# Designing a Minibinder Against a Shapirobacteria Nucleotidyltransferase

The target was a nucleotidyltransferase from Candidatus Shapirobacteria, possibly a single domain of the protein. The site comprised a helical face, a short stretch of strand and nearby loops rich in aspartate.

Target sequence: MYNGDRKVSKKDLIIAKEYLLWLKKNGVRFNKGYIFGSRAKGTARKDSDLDICIVSDDFGKDLHDQRVELMNLSMKISDIIEPHPMTTVDFNDKYNTLAYEVKKWGVVV

Starting binder sequence: NREEIYKSFRREFKSVRREIKKSGDVDKARGLLEKLEKNYAATRDPYKEFFKNLEELIEEIAEKEKKQ

Here is the predicted structure of the unmutated complex.
Amino acid sequence: MYNGDRKVSKKDLIIAKEYLLWLKKNGVRFNKGYIFGSRAKGTARKDSDLDICIVSDDFGKDLHDQRVELMNLSMKISDIIEPHPMTTVDFNDKYNTLAYEVKKWGVVV
Amino acid sequence: NREEIYKSFRREFKSVRREIKKSGDVDKARGLLEKLEKNYAATRDPYKEFFKNLEELIEEIAEKEKKQ
Repeated sequence: MYNGDRKVSKKDLIIAKEYLLWLKKNGVRFNKGYIFGSRAKGTARKDSDLDICIVSDDFGKDLHDQRVELMNLSMKISDIIEPHPMTTVDFNDKYNTLAYEVKKWGVVV
Repeated sequence: NREEIYKSFRREFKSVRREIKKSGDVDKARGLLEKLEKNYAATRDPYKEFFKNLEELIEEIAEKEKKQ
């Protein structure tokens, strides 16, 4: 289980796993989830968000409603979660800066 | 602009939620919730689950106070 991203704490990984299971329980279908951002880079502070990218073929082009739903669902798990829904198309777009960040630093949950 | 409203609401929601958890005071917490609801009354429908979540948090605090 080595991937060079050892900066993500076990606590953050547990929170992210619980969140993704909760999403599945609530009917959110997705391909993969990634922890990214400062907590994946090892630069996080105590009050930093836990940035989680959720990649799905089922998300529409207008991700606003999806982001609101994902944020609502996070409240049962942890108030530090910041969800970032992304379509598979956007995730594979080499000009998408968020996708680049996730591919470079992200930790698969 | 839905995206700007979301960013503003998210910031205020997280701040209010954090304050409610710190205070442990039901009356203060209800005041914070009411202020947030008032500030976002025109766009409340897409965020109704956020407000329900805060109401549930306040109920949890109220139950804890009654057990003491």

The 68-residue binder faced the site with its first and third helices. Each design was made from, and compared with, the best design so far, called the baseline. All structures, and all gains, losses and ties in binding, were computed rather than measured.

## 1. Tyr47 to Thr and Phe50 to Asp

In the binder's third helix, Tyr47 rested on target Val68, and Phe50 covered target Val68, Met71 and Asn72. Mutating them to Thr and Asp gave a far worse predicted binder. The complex could not be modeled reliably. Trading the rings for small polar groups probably left the target's nonpolar surface poorly matched.

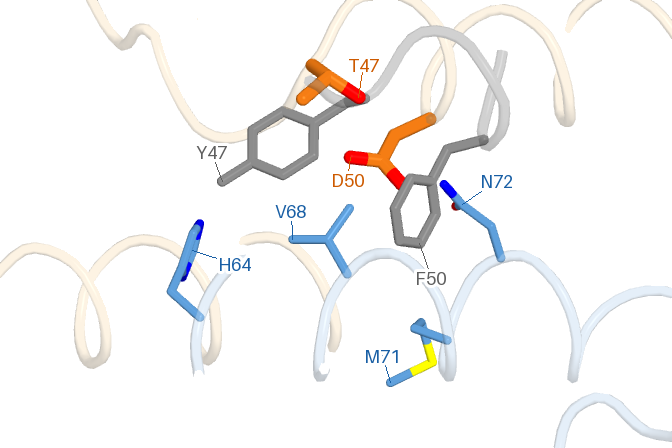
Phe50 to Asp and Tyr47 to Thr, with old side chains gray, new ones orange, and target His64, Val68, Met71 and Asn72 blue. In every panel, a dashed line is a polar contact in that particular model; the discussion ignores those that don't recur across predictions.

## 2. Glu3 to Thr and Tyr47 to Val

Glu3, in the first helix, hydrogen-bonded to target His64 and formed a salt bridge with target Arg67, while Tyr47 lay against target Val68. The computed verdict on Thr3 with Val47 was reduced binding. No dependable pose emerged. Lost charge pairing or a shorter reach toward the valine could have been responsible.

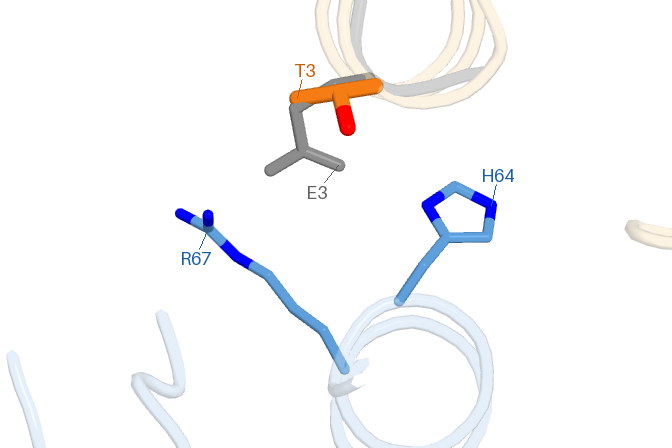
Glu3 to Thr near target His64 and Arg67, with the variant laid onto the baseline's pose.

## 3. Arg2 to Tyr and Tyr6 to Ser

Early in the first helix, Arg2 paired with target Asp62 and touched target His64, and Tyr6 lay across target His64, Arg67 and Val68. Tyr2 with Ser6 likely made the binder looser than the baseline. Its placement was uncertain, plausibly because both a complementary charge and a broad packing surface were gone.

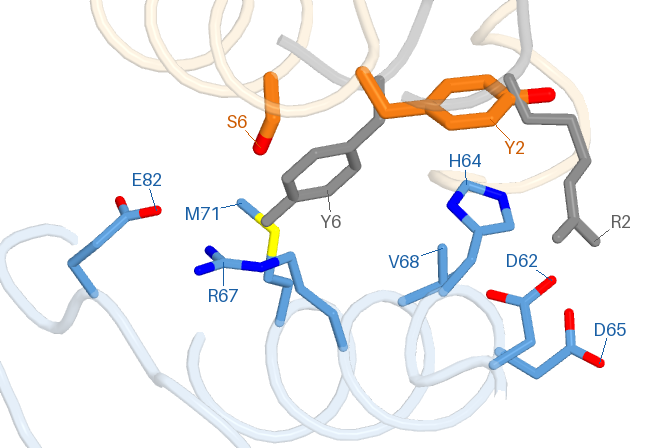
Tyr6 to Ser and Arg2 to Tyr, with target Asp62, His64, Arg67 and Val68.

## 4. Arg10 to Tyr

Arg10, in the first helix, formed salt bridges with target Asp49 and Glu82 and packed against target Met71. Modeling Tyr here appeared to impair binding, and left the pose unresolved. Tyrosine offers bulk but no positive charge, which probably mattered between these carboxylates.

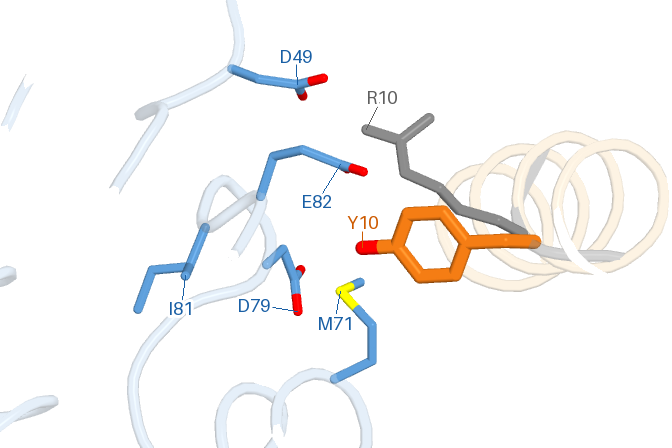
Arg10 to Tyr, with target Asp49, Met71 and Glu82.

## 5. Arg10 to His and Arg17 to Val

Arg10 bridged target Asp49 and Glu82, while Arg17, two turns along, touched target Met75 and paired with target Asp79. His10 with Val17 gave a worse predicted binder, without a trustworthy pose. Histidine is shorter than arginine and mostly neutral, and valine is uncharged, so both probably suited this acidic region poorly.

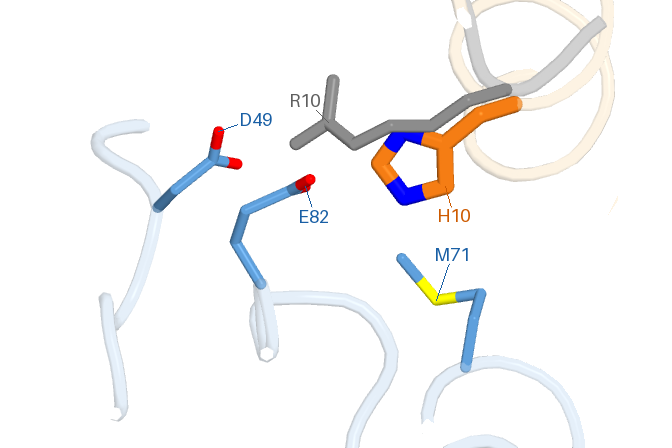
Arg10 to His, with target Asp49, Met71 and Glu82.

## 6. Arg10 to Glu and Glu49 to Asn

Arg10 again started beside the target's acids, and the binder's Glu49, in the third helix, touched target Asn72. The verdict on Glu10 with Asn49 was reduced predicted binding. The model found no convincing arrangement. Repulsion of Glu10 by target Asp49 and Glu82 was a likely cause, although Asn49 may have contributed.

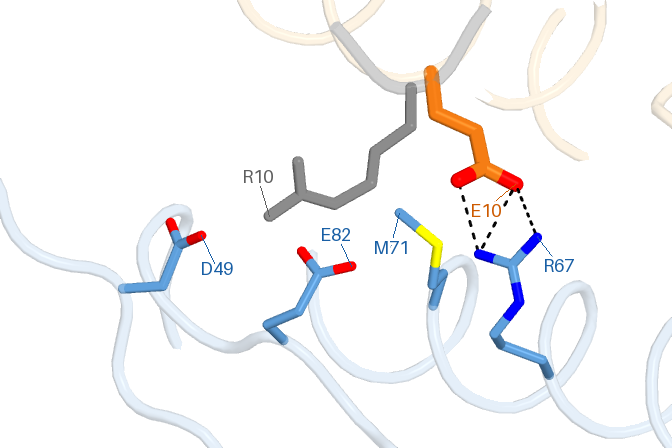
Arg10 to Glu, with target Asp49, Arg67, Met71 and Glu82.

## 7. Arg2 to Asn and Tyr6 to Glu

Arg2 engaged target Asp62 and His64, and Tyr6 covered target His64, Arg67 and Val68. Asn2 with Glu6 was expected to loosen binding relative to the baseline. The pose was again uncertain. As in design 3, the charge and the ring were removed together, so their contributions could not be separated.

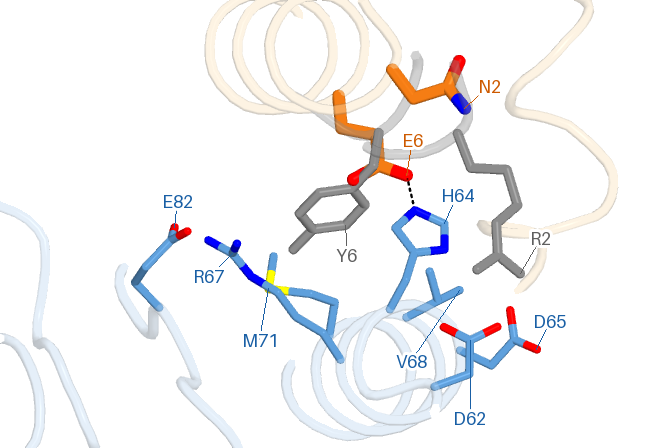
Tyr6 to Glu and Arg2 to Asn, with target Asp62, His64, Arg67 and Val68.

## 8. Phe50 to Asp

Phe50, which lay on target Val68, Met71 and Asn72, was changed alone. The modeled Asp appeared to impair binding, and no reliable complex formed. A carboxylate is costly to bury against nonpolar residues. The loss was smaller than in design 1, suggesting that Tyr47 to Thr had added harm there.

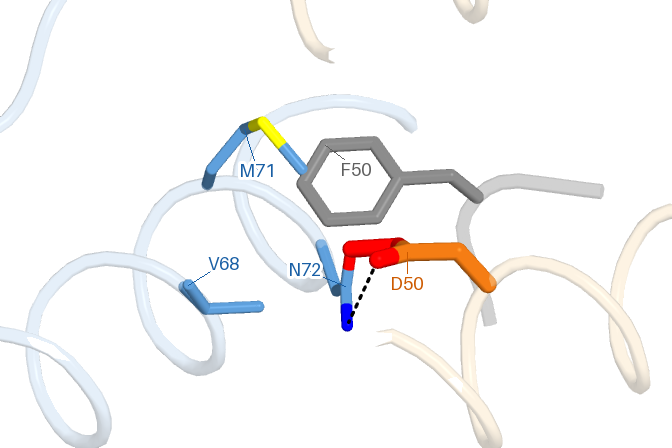
Phe50 to Asp, with target Val68, Met71 and Asn72.

## 9. Phe13 to Leu and Lys21 to Thr

In the first helix, Phe13 touched target Met75, and Lys21 paired with target Asp79. Leu13 with Thr21 gave essentially no change in predicted binding, so the starting design remained the baseline.

Leu13 still reached target Met75, now joined by the binder's Leu54, and Tyr6 gained a hydrogen bond to target Glu82. These contacts may have offset the loss of the bridges from positions 17 and 21 to target Asp79.

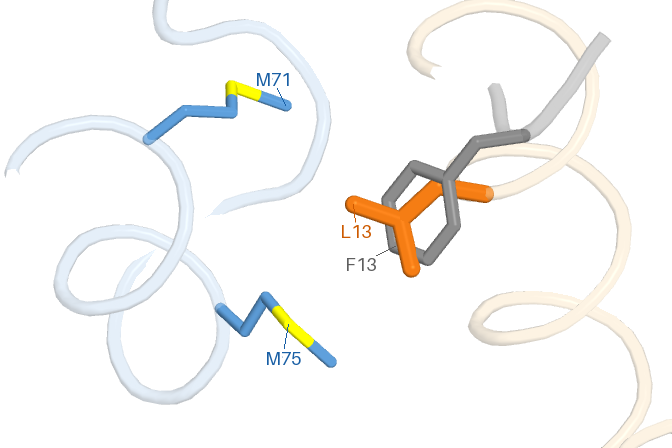
Phe13 to Leu, with target Met71 and Met75.

## 10. Val26 to Ala and Phe50 to Ser

Val26, in the second helix, had no lasting target contact, whereas Phe50 covered target Val68, Met71 and Asn72. The computed verdict on Ala26 with Ser50 was improved binding, and this design became the baseline.

Ser50 hydrogen-bonded to target Asn72. The binder's Tyr6 and Phe9 gained packing on target Met71, and Tyr6 bonded to target Glu82, while Glu3 and Tyr6 left target His64 and Arg17 lost its salt bridge. A small neutral residue may have let the binder resettle, implying that Asp50 had suffered from its charge more than from the missing ring. A contribution from Ala26 could not be excluded.

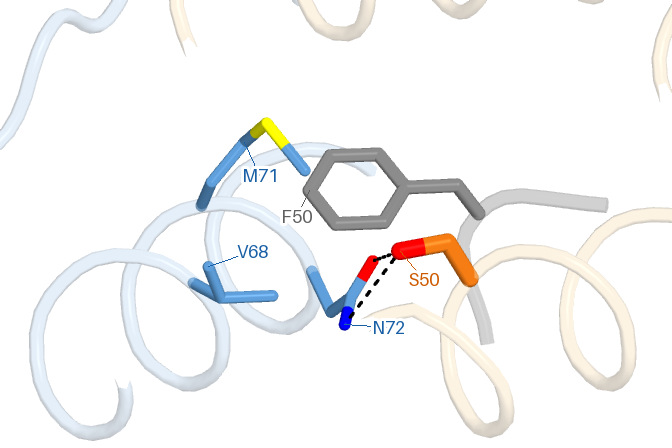
Phe50 to Ser, with target Val68, Met71 and Asn72.

## 11. Arg10 to Leu

In this baseline, Arg10 bridged target Asp49 and Glu82, packed on target Met71 and hydrogen-bonded to the backbone of target Ile81. Leu10 likely made the binder far looser.

Leucine kept only the methionine contact. The binder's Lys14 also lost its bridge to target Asp49, although Arg17 regained one to target Asp79. As the other substitutions here suggested, packing apparently could not replace arginine's charged, hydrogen-bonding tip.

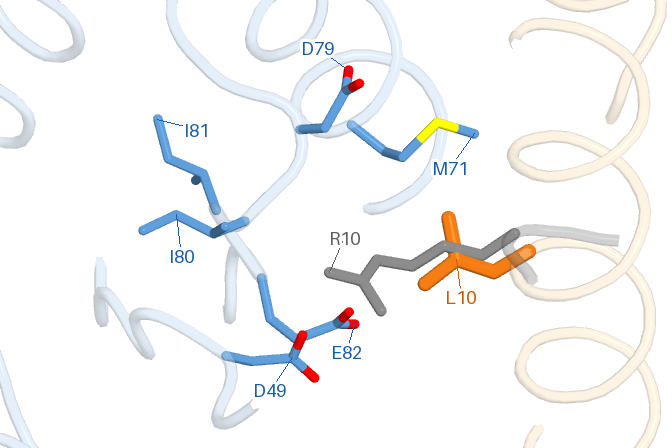
Arg10 to Leu, with target Asp49, Met71, Ile81 and Glu82.

## 12. Lys14 to Asn and Arg18 to Ser

In the first helix, Lys14 paired with target Asp49, touched target Met75 and bonded to the backbone of target Asp79, with which Arg18 formed a salt bridge. Asn14 with Ser18 appeared, when modeled, to impair binding.

Asn14 only grazed target Asp79, and Ser18 made no lasting contact. New packing by the binder's Tyr47 and Asn53 on the target's methionines apparently did not compensate for the lost positive charges.

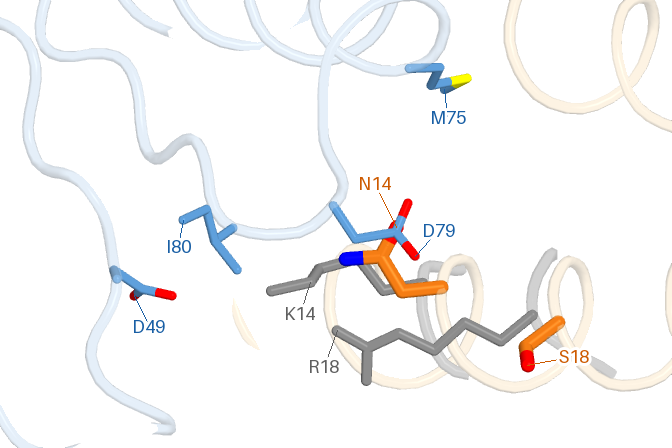
Lys14 to Asn and Arg18 to Ser, with target Asp49, Met75 and Asp79.

## 13. Phe13 to Trp and Pro46 to Glu

Phe13 now lay on target Met71 and Met75, while Pro46, in the third helix, brushed target Asp65 and Val68. Trp13 with Glu46 gave a better predicted binder, and both mutations were carried forward.

Trp13 reached target Met75 and Asp79. Glu46 hydrogen-bonded to target His64, packed on target Val68 and made a backbone hydrogen bond with target Asn72, despite nearing the like charge of target Asp65. The binder's Lys14 and Arg17 gained bridges to target Glu82 and Asp79, respectively, while Arg10 lost its bridge to target Asp49. The larger ring and the new hydrogen bonds could each have helped.

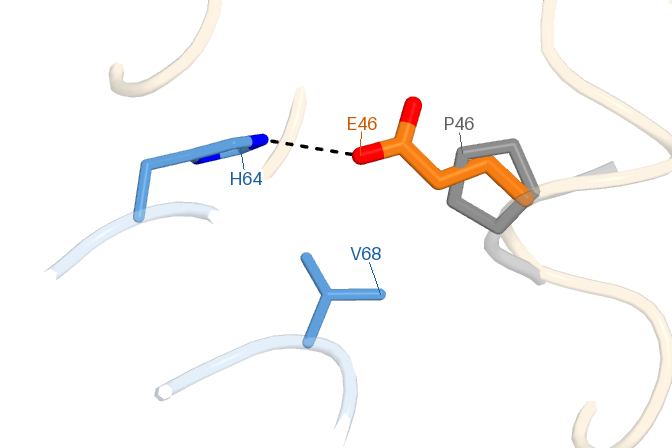
Pro46 to Glu near target His64 and Val68, with the old binder laid onto the new pose.

## 14. Asn53 to Phe

Asn53, in the third helix, touched target Met75. The verdict on Phe53 was improved predicted binding, making this the new baseline.

The ring packed against target Met75 and Asp79, taking over the latter contact from Trp13. An aromatic face probably suited methionine's flexible, sulfur-containing side chain better than a polar amide did.

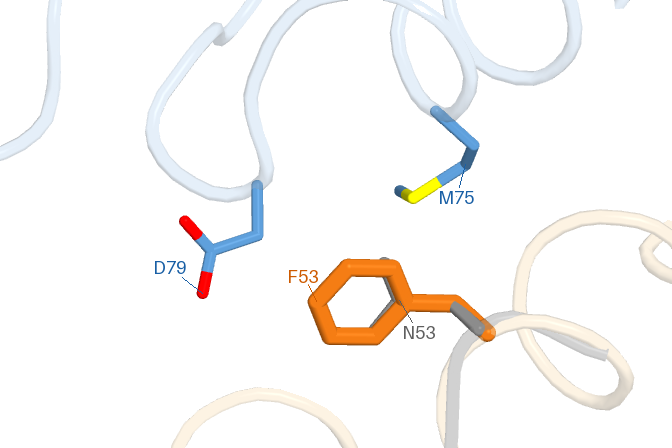
Asn53 to Phe, with target Met75 and Asp79.

## 15. Trp13 to Phe and Glu49 to Lys

The binder's Trp13 rested on target Met75, and its Glu49 on target Asn72 and Met75. Phe13 with Lys49 was expected to make the binder far looser than the baseline.

Phe13 still touched target Met75, but Lys49 gave up the old packing for a salt bridge with target Glu69. The binder's Arg10 regained target Asp49, while Lys14 lost target Glu82. Reduced coverage of Met75 may have outweighed the new pairings.

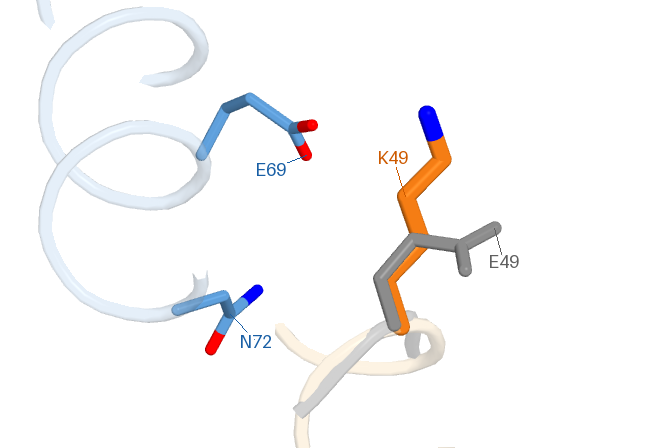
Glu49 to Lys near target Glu69 and Asn72, with the old binder laid onto the new pose.

## 16. Glu49 to Lys

The binder's Glu49, lying against target Asn72 and Met75, was changed alone. In the model, Lys49 appeared to impair binding.

It kept target Asn72 but lost Met75, and the first helix's contacts shifted as in design 15. Lost packing or the reversed charge could have explained the decline. Because design 15 fared worse still, Trp13 seemed preferable to Phe, at least alongside Lys49.

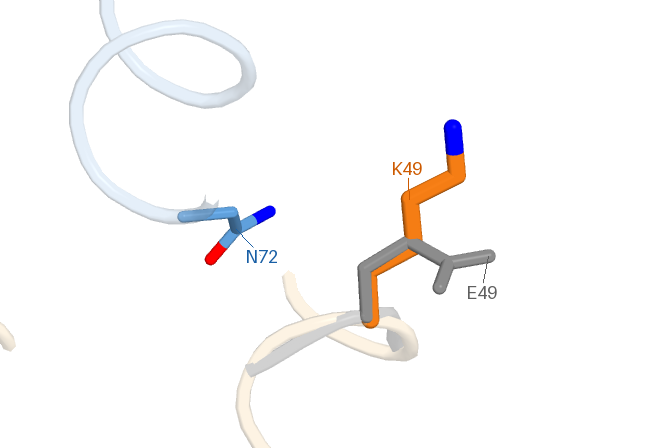
Glu49 to Lys near target Asn72, with the old binder laid onto the new pose.

## What the target wants from a binder

Design 14 was the best overall, with a confidently modeled interface and far better predicted binding than the start. It carried Phe13 to Trp, Val26 to Ala, Pro46 to Glu, Phe50 to Ser and Asn53 to Phe.

Final binder sequence: NREEIYKSFRREWKSVRREIKKSGDADKARGLLEKLEKNYAATRDEYKESFKFLEELIEEIAEKEKKQ

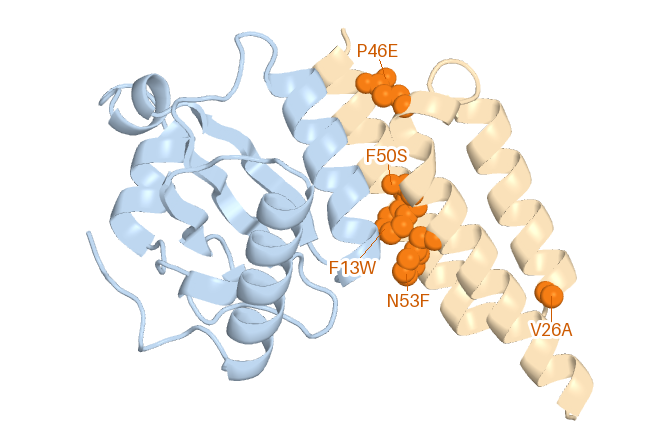
The final complex, with the target pale blue, the binder pale orange and the side chains changed from the start as orange spheres.

The predictions favored long, positive side chains along the binder's first helix, facing the target's acids. Arg10, which engaged target Glu82 and the Ile81 backbone, had the clearest support. Arg2, Lys14, Arg17 and Arg18 also formed salt bridges but were tested only in paired mutations, and Lys21 appeared more dispensable.

Over target Val68, Met71 and Met75, the predictions favored aromatic residues at binder positions 6, 13, 47 and 53, with Phe53 the only one tested singly against a baseline. The third helix also did best with Glu46 near target His64, Glu49 near target Met75, and a small, neutral Ser50 near target Asn72.

The changes to avoid, by these predictions, were replacing Arg10, placing Asp at position 50 or Lys at position 49, and stripping away the aromatic and basic side chains that covered the site.